# Reshaping a minibinder against hydroxymethylpyrimidine kinase

A phenylalanine projects from a helix of Dictyoglomus hydroxymethylpyrimidine kinase, offering its ring to a helical minibinder of 78 residues. Every effect described here comes from a model's assessment of the interface, so structures and outcomes are computed, not measured.

Target sequence: MPSKTVTKILVIAGFDPSGGAGILLDTKIIHYLGGYAFCIPTCLTVQNTQKVYKTYEINPKYFLKTFEALIKDVDYFDGVKIGALYSKKIIDLIINLIITYELKNIILDPVINPTKGKPLLKKDAFSSLLQLISLCSVITPNIPEAEFLSGIKIKSLDDMEFSLLKIRDKFNIKNIILKGGHLAIGNEVYDLLYTEDKIISFKKEYLKNKHIHGTGCLFSSILTFFLAQNLSIEKAFYETENNFNKFIKKAIKISKGQYVINL

Starting binder: MGLDDYNEEEKKEIIEGYEEMIKDLKKMIKKYKKKIKKTKKKGKKKKLKRIIKALEHLIKVAKNLIEHFRELIERLKQ

Predicted starting complex, target first:
């Protein structure tokens, strides 16, 4: 019986040649945790640890044929992690594949902009992203992404909670994890889980100082692994936070730009 | 700059995009309904019905977003 004991995760994200984010990081995290990653790139970036200079879309025909080749060989995925998407055509294709193949446990990191450089989502793709969100099991926006999706300027914990309710109502999505790392409240940062009409917080110390590349991909990859293991969203949230804190401590400076996660 | 901060022309283009998407989704639903009538296997019929439900969900989301952007356009005119 192939694969029944090894968690199979499909990773759909950008190729970051620095290895600090995108499918390279996603793969490292999933394999480190004991899962197995299958990958399809959505875009190729010209980037390093300092910024994104340019983004090239993956050919949609290549994307489709690659997905078909993988699912024919694997039969199913226990979970799907979606990161940087870049183009409308790729998003629309992903939406169609989710529906027709009935993909489950879909985690979206709604990546729009890198830390520095050119956008990772084209403007004409925004409407398709909003449709994709409604099909996801959970989305994991950071503060800027939650502001983008909600239309709320977030300056407080109350604003964070309000933004979750706005996103829920606007996109008809049931599970949202808002990563609060951009907003220090005193010496603390809060990540919030919205699920089943309740909000659960995870408090952690604000770590001003290091600019660590790939923290969004790190969080969403860990979360995808635990959800693909069939943990409840609540338990997966706590496991993700605990593991995230361990991996962040492994960040190194290997170049002139941001720190990167080293496993 | 969030989605709500788009200018009036951009919001109208988004609405038109969702209206076109709804038309395409309805055509797909009609095709799947015809396929159900020709399908004899219960398992395949159930899968086709689940696909139709997912397409109907996307129509609902698109309609909610159209309403949202129409309300924002109205606010711009005050």
């Amino acid at each position: 019986m192939p694969s029944k004991t090894v968690t199979k995760i499909l990773v759909i994200a950008g190729f970051d040649p620095s290895g600090g984010a995108g499918i390279l990081l996603d793969t490292k995290i999933i394999h480190y945790l004991g899962g197995y990653a299958f990958c399809i790139p959505t875009c190729l970036t010209v980037q390093n640890t300092q910024k994104v200079y340019k983004t090239y879309e993956i050919n949609p025909k290549y994307f489709l044929k690659t997905f078909e080749a993988l699912i024919k060989d694997v039969d199913y995925f226990d979970g799907v992690k979606i990161g940087a998407l870049y183009s409308k055509k790729i998003i629309d294709l992903i939406i169609n594949l989710i529906i027709t193949y009935e993909l489950k446990n879909i985690i979206l990191d709604p990546v729009i902009n890198p830390t520095k450089g050119k956008p990772l989502l084209k403007k004409d793709a925004f409407s398709s992203l909003l449709q994709l969100i409604s099909l996801c099991s959970v989305i994991t926006p950071n503060i800027p992404e939650a502001e983008f999706l909600s239309g709320i300027k977030i300056k407080s914990l109350d604003d964070m909670e309000f933004s979750l309710l706005k996103i829920r109502d606007k996109f008809n999505i049931k599970n949202i994890i808002l990563k609060g790392g951009h907003l220090a409240i005193g010496n603390e940062v809060y990540d919030l889980l919205y699920t089943e009409d309740k909000i659960i917080s995870f408090k952690k110390e604000y770590l001003k100082n290091k600019h660590i590349h790939g923290t969004g991909c790190l969080f969403s990859s860990i979360l995808t692994f635990f959800l693909a293991q069939n943990l409840s969203i609540e338990k997966a949230f706590y496991e993700t936070e605990n593991n995230f804190n361990k991996f962040i401590k492994k960040a190194i400076k290997i170049s002139k730009g941001q720190y990167v996660i080293n496993l | 700059m969030g989605l709500d901060d788009y200018n009036e022309e951009e919001k109208k283009e988004i609405i038109e995009g969702y209206e076109e998407m709804i038309k395409d989704l309805k055509k797909m639903i009609k095709k799947y309904k015809k396929k159900i009538k020709k399908t004899k296997k219960k398992g395949k019929k159930k899968k086709l019905k689940r696909i139709i439900k997912a397409l109907e969900h996307l129509i609902k989301v698109a309609k909610n977003l159209i309403e949202h952007f129409r309300e924002l356009i109205e606010r711009l005119k005050q």

That target residue, Phe126, meets Leu3 and Tyr6 in the binder's opening loop. The binder's first helix lies against target Ser127 and Gln131, and its second runs past target Ile99, Ser134 and Lys170. Each mutant is made from, and compared with, the best design so far, called the parent.

## K47E/V61Q

If the binder carried K47E/V61Q, would its binding get stronger?

Prediction: No, it would weaken greatly.

In the parent's second helix, Lys47 hydrogen-bonds to the backbone of target Thr100, and Val61 rests on target Ser134. The mutant cannot be placed reliably on the target. The charge reversal, the longer polar side chain at 61, or both could be responsible.

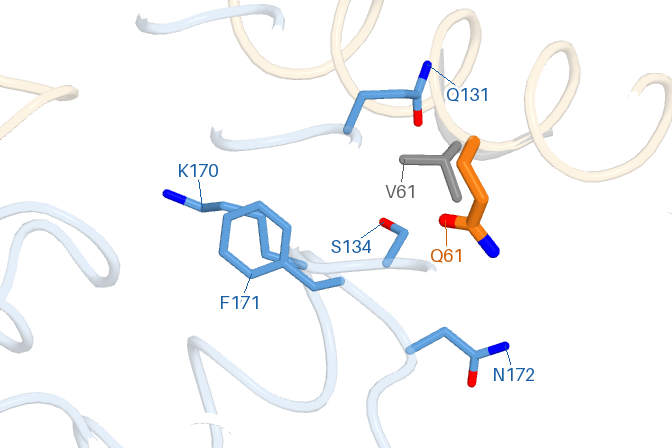
V61Q, old side chain gray and new orange, with target Gln131, Ser134, Lys170, Phe171 and Asn172 in blue. In every panel, a dashed line is a polar contact in that particular model; the discussion ignores those that don't recur across predictions.

## L3V/I51V

After L3V/I51V, does the binder attach better than before?

Prediction: No, it attaches less well.

Leu3 reaches target Phe126, Leu130 and Phe148, whereas Val3 reaches only Phe126. In the second helix, Val51 retains Ile51's contact with target Ile99. Binder Asp4 loses its salt bridge to target Lys170. Reduced hydrophobic coverage is a plausible cause, though neither substitution is tested alone.

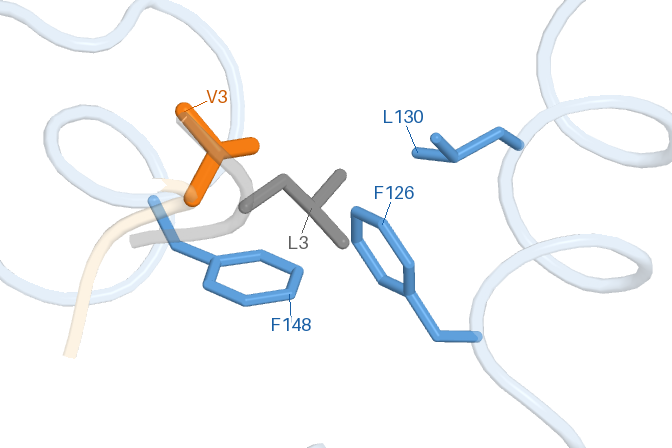
L3V beside target Phe126, Leu130 and Phe148.

## L3F/Y6F

What verdict would you give L3F/Y6F?

Prediction: Neutral; binding is about flat.

Phe3 keeps target Leu130 and Phe148 but leaves Phe126. Phe6 lies against target Lys123 and Phe126 as the tyrosine does, suggesting that the ring matters more than the hydroxyl.

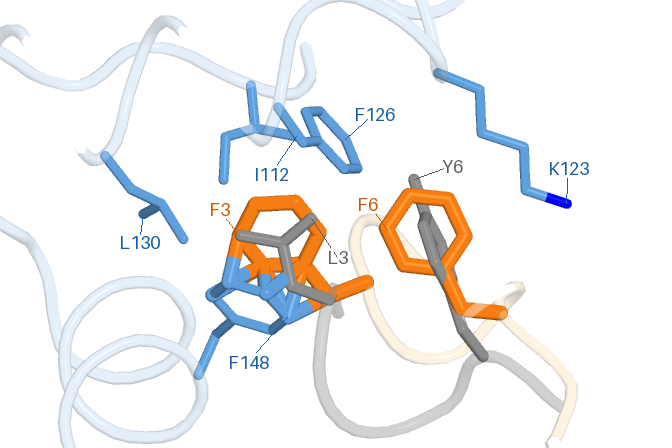
L3F/Y6F, with the old binder laid onto the new pose, near target Ile112, Lys123, Phe126, Leu130 and Phe148.

## L58F

Does L58F enhance binding?

Prediction: No, it reduces binding sharply.

Leu58, in the second helix, nestles against target Ile99 and Leu135. With phenylalanine, no dependable arrangement of the complex emerges. Both residues are hydrophobic, so the bulkier, rigid ring probably fits poorly.

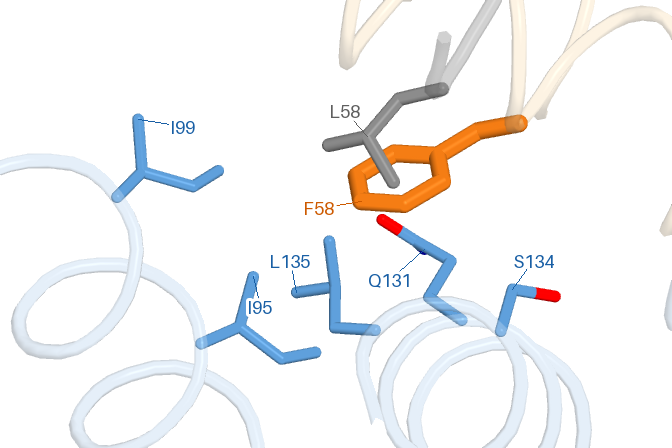
L58F among target Ile95, Ile99, Gln131, Ser134 and Leu135.

## K47R/H68F

Would binding strengthen if the binder carried K47R/H68F?

Prediction: Yes, it would strengthen, and this mutant becomes the parent.

Arg47 preserves the hydrogen bond to the backbone of target Thr100. Further along the second helix, Phe68 replaces histidine against target Lys170, whose hydrocarbon stem may prefer a nonpolar ring. Binder Phe69 gains target Leu130 as Leu3 loses it, and Asp4's salt bridge disappears. Either substitution could supply the gain.

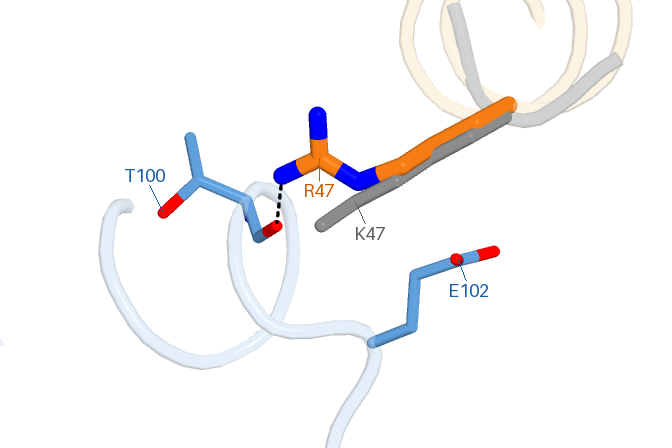
K47R beside target Thr100 and Glu102.

## H57N

Can you say whether the binder attaches better after H57N?

Prediction: No, it attaches about as before, and the parent stays.

His57, in the second helix, touches target Ser134 and hydrogen-bonds to its side chain and backbone. Asn57 bonds to target Asn172 instead. Binder Tyr6 also gains target Phe148, and Leu58's backbone bonds to target Gln131, so gains may offset losses.

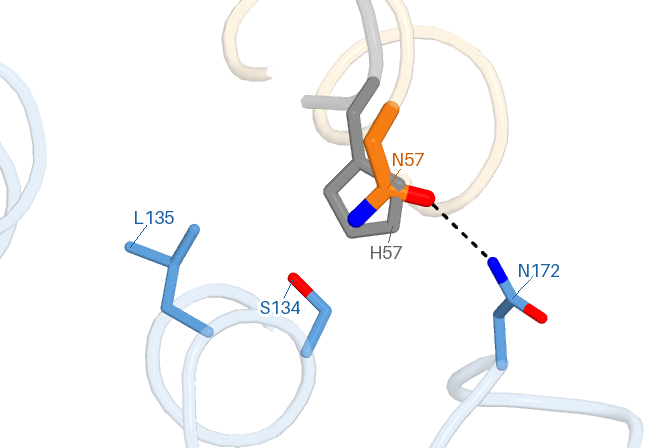
H57N near target Ser134, Leu135 and Asn172.

## L3W

How would you judge L3W for binding?

Prediction: Neutral; binding hardly moves, so leucine stays.

In this parent, Leu3 only grazes target Phe148 and Gly151. Trp3 covers target Phe126, Leu130 and Phe148 and hydrogen-bonds to the Phe148 backbone. These richer contacts do not explain the flat result.

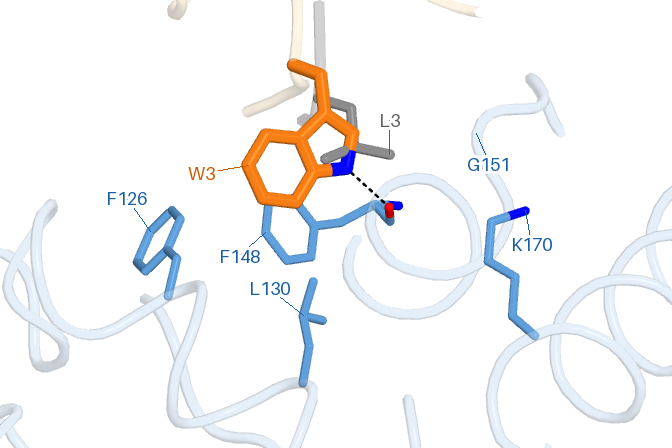
L3W with target Phe126, Leu130, Phe148, Gly151 and Lys170.

## Y18E

Is binding enhanced in the Y18E mutant?

Prediction: No, it is reduced.

Tyr18, in the first helix, leans on target Ser127 and hydrogen-bonds to its backbone. Glu18 still touches Ser127 but bonds to target Gln131. Binder Tyr6, Leu65 and Phe69 lose contacts, while Leu3 gains some and Asp4 recovers its salt bridge. Replacing the ring with a charge seems to shift the wider interface.

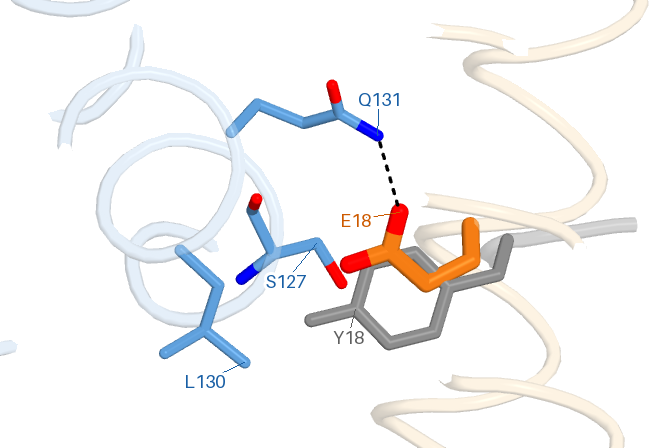
Y18E beside target Ser127, Leu130 and Gln131.

## Y32N/V61L

With Y32N/V61L, would the binder hold the target more strongly?

Prediction: No, its hold would be far weaker.

Tyr32, in the first helix, brushes target Thr100, while Asn32 has no lasting partner. Leu61 meets target Gln131 in place of valine's Ser134, and binder Phe69 loses target Leu130. Both mutants that enlarge Val61 fare badly, hinting at limited room, but each carries another substitution.

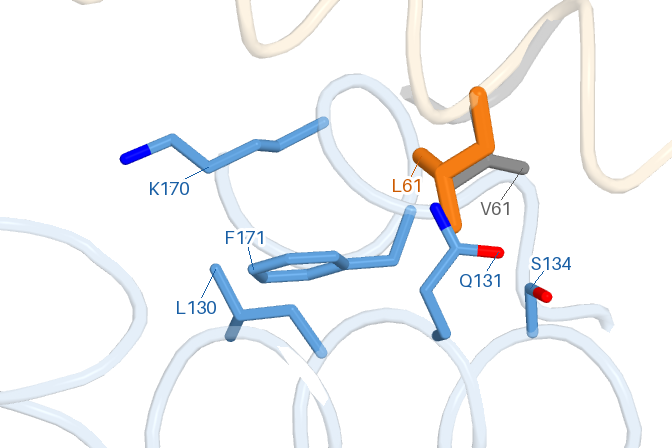
V61L among target Leu130, Gln131, Ser134, Lys170 and Phe171.

## G2H

Does the binder attach better after G2H?

Prediction: Yes, it attaches better, and G2H is carried forward.

Like glycine, His2 only skims target Phe148. The gains lie elsewhere: binder Met1's backbone hydrogen-bonds to target Asn113, Asn64 bonds to the backbone of target Lys170, and Phe68 reaches target Gly151. Replacing flexible glycine may settle the opening loop.

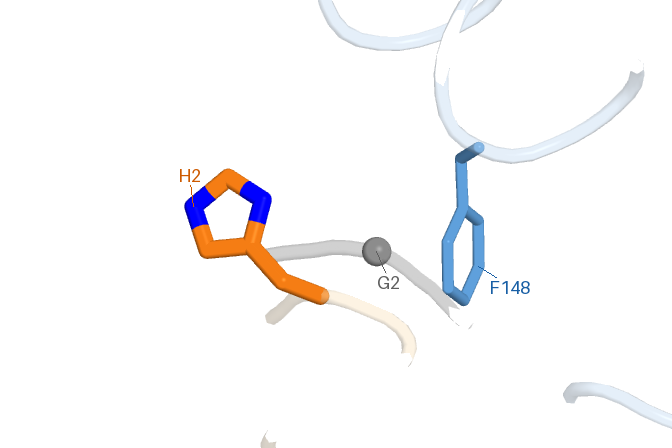
G2H near target Phe148.

## N7S/M21Y

What is your verdict on N7S/M21Y?

Prediction: Favorable; binding goes up, and both substitutions join the parent.

Loop position 7 has no persistent target contact as either residue. In the first helix, Tyr21 takes over methionine's place against target Gln131. Its ring may offer the glutamine a broader surface, but the contacts do not establish which substitution helps.

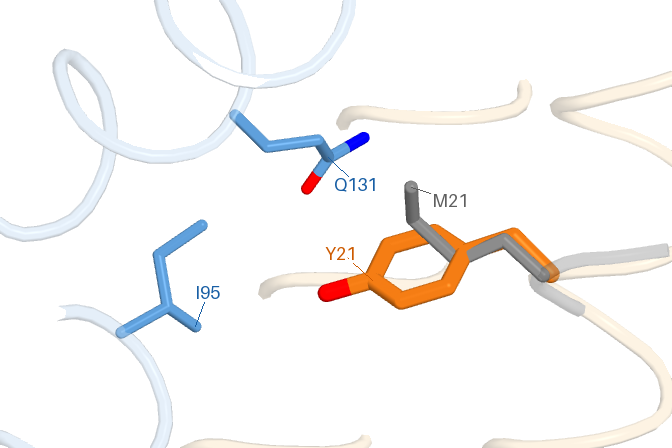
M21Y beside target Ile95 and Gln131.

## K35Q

Does the K35Q mutant show enhanced binding?

Prediction: No, binding is essentially unaltered, and Lys35 stays.

Neither residue engages the target steadily from this first-helix position, which may be why the charge is dispensable. Binder Asn64 gains packing against target Lys170 without evident benefit.

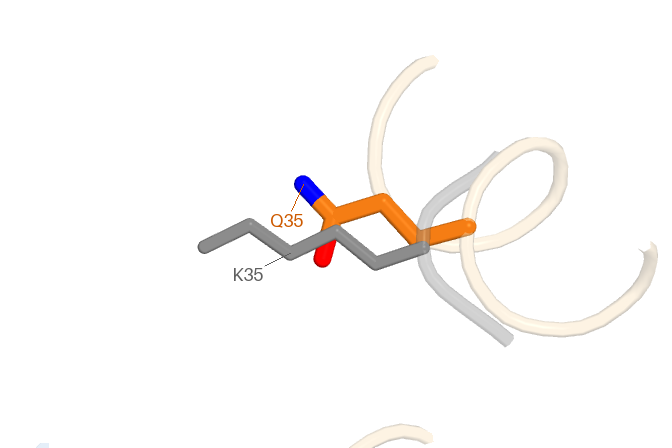
K35Q, with no target residue close enough to draw.

## D4E/R47K

If the binder carried D4E/R47K, would binding tighten?

Prediction: No, it would stay about the same, so neither is kept.

Neither Asp4 nor Glu4 holds a target contact here. Lys47 keeps the bond to the backbone of target Thr100, but only touches target Glu102, where Arg47 forms a salt bridge. Tolerance of lysine suggests, without isolating it, that H68F drives the earlier gain.

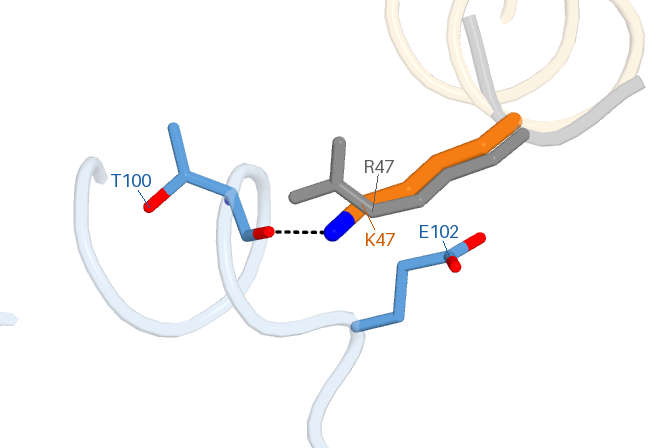
R47K beside target Thr100 and Glu102.

## L25F

Would you say the binder attaches better with L25F?

Prediction: No, it attaches less well.

Leu25, in the first helix, has no regular target partner, and Phe25 scarcely reaches target Gln131. Binder Tyr21 gains hydrogen bonds to target Asp92 and Ser128, but Met1 and Asn64 lose theirs, and Val61 leaves target Phe171. The added bulk may nudge the binder out of position.

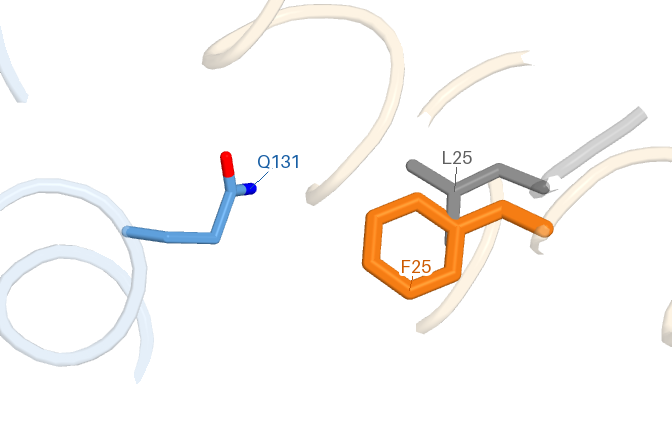
L25F near target Gln131.

## G17D

How would you rate G17D for binding?

Prediction: Unfavorable; binding goes down.

Neither residue at this first-helix position makes a stable target contact. Binder Asn64 loses its bond to the backbone of target Lys170, suggesting an indirect effect that local contacts do not explain.

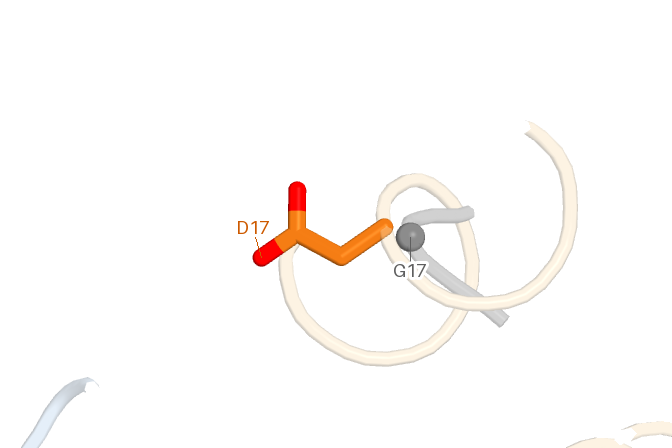
G17D, with no target residue near enough to show.

## Y18F/F68H

Does Y18F/F68H enhance binding?

Prediction: No, it reduces binding greatly.

Phe18 keeps target Ser127 and Gln131 and adds Leu130, but lacks the hydroxyl that bonds to Ser127's backbone. His68 still touches target Lys170 and now hydrogen-bonds to it, yet gives up target Ser150 and Gly151. Binder Met1 and Leu3 also lose contacts. Both substitutions may contribute.

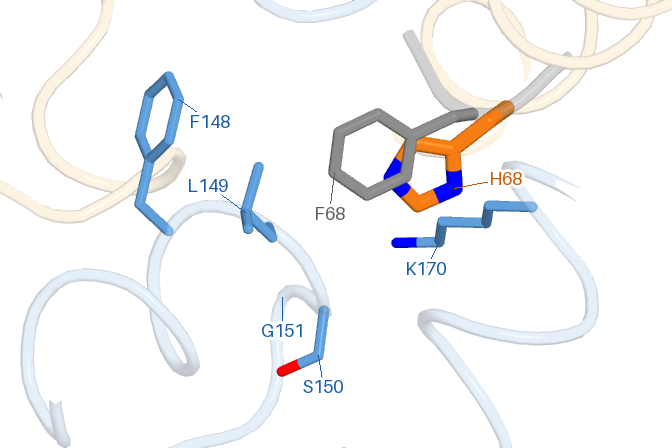
F68H with target Phe148, Leu149, Ser150, Gly151 and Lys170.

## E16K/E20Q

Would E16K/E20Q make binding stronger?

Prediction: No, it would remain much the same, and the parent stays.

These first-helix positions lack sustained target contacts before and after, which probably explains why their charges matter little.

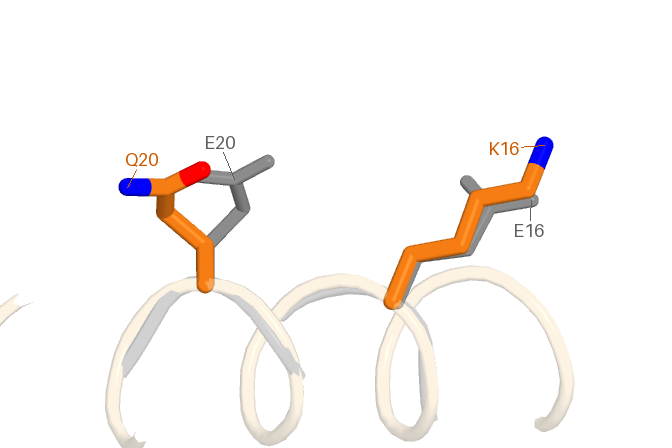
E16K/E20Q, with no target residue within drawing range.

## The best design: G2H/N7S/M21Y/K47R/H68F

The best design overall has a confidently modelled interface and is predicted to bind far better than the start.

Final binder: MHLDDYSEEEKKEIIEGYEEYIKDLKKMIKKYKKKIKKTKKKGKKKRLKRIIKALEHLIKVAKNLIEFFRELIERLKQ

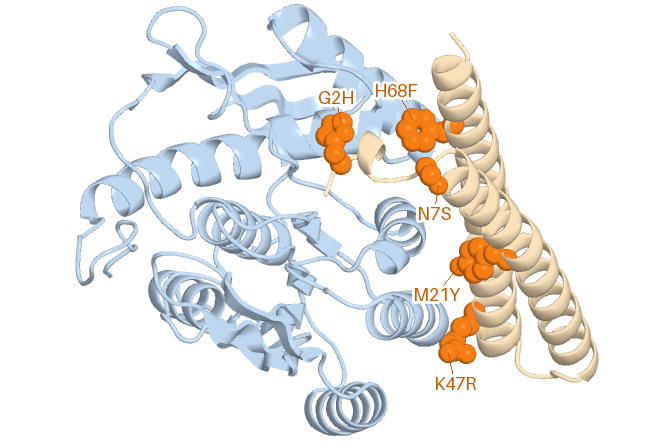
The final complex, target pale blue and binder pale orange, with side chains that differ from the start as orange spheres.

## What this target wants

The predictions favor a compact, nonpolar face on the binder's second helix: Ile51, Ala54, Leu55 and Leu58 around target Ile99, and Val61 against target Ser134 and Phe171. Further along, they favor Phe68 against target Ser150, Gly151 and Lys170, with Leu65 and Phe69 covering target Leu130. Arginine or lysine at binder position 47 can bond to the backbone of target Thr100.

On the first helix, they favor Tyr18, which combines packing with a hydrogen bond to the backbone of target Ser127, and possibly Tyr21 against target Gln131. In the opening loop, histidine is preferred to glycine at 2, and leucine or an aromatic residue at 3 and a ring at 6 suit the patch around target Phe126.

The predictions argue against phenylalanine at binder positions 25 and 58, aspartate at 17 and glutamate at 18. Paired substitutions also caution against enlarging Val61, shrinking Leu3 and Ile51 together, or removing Tyr18's hydroxyl along with Phe68.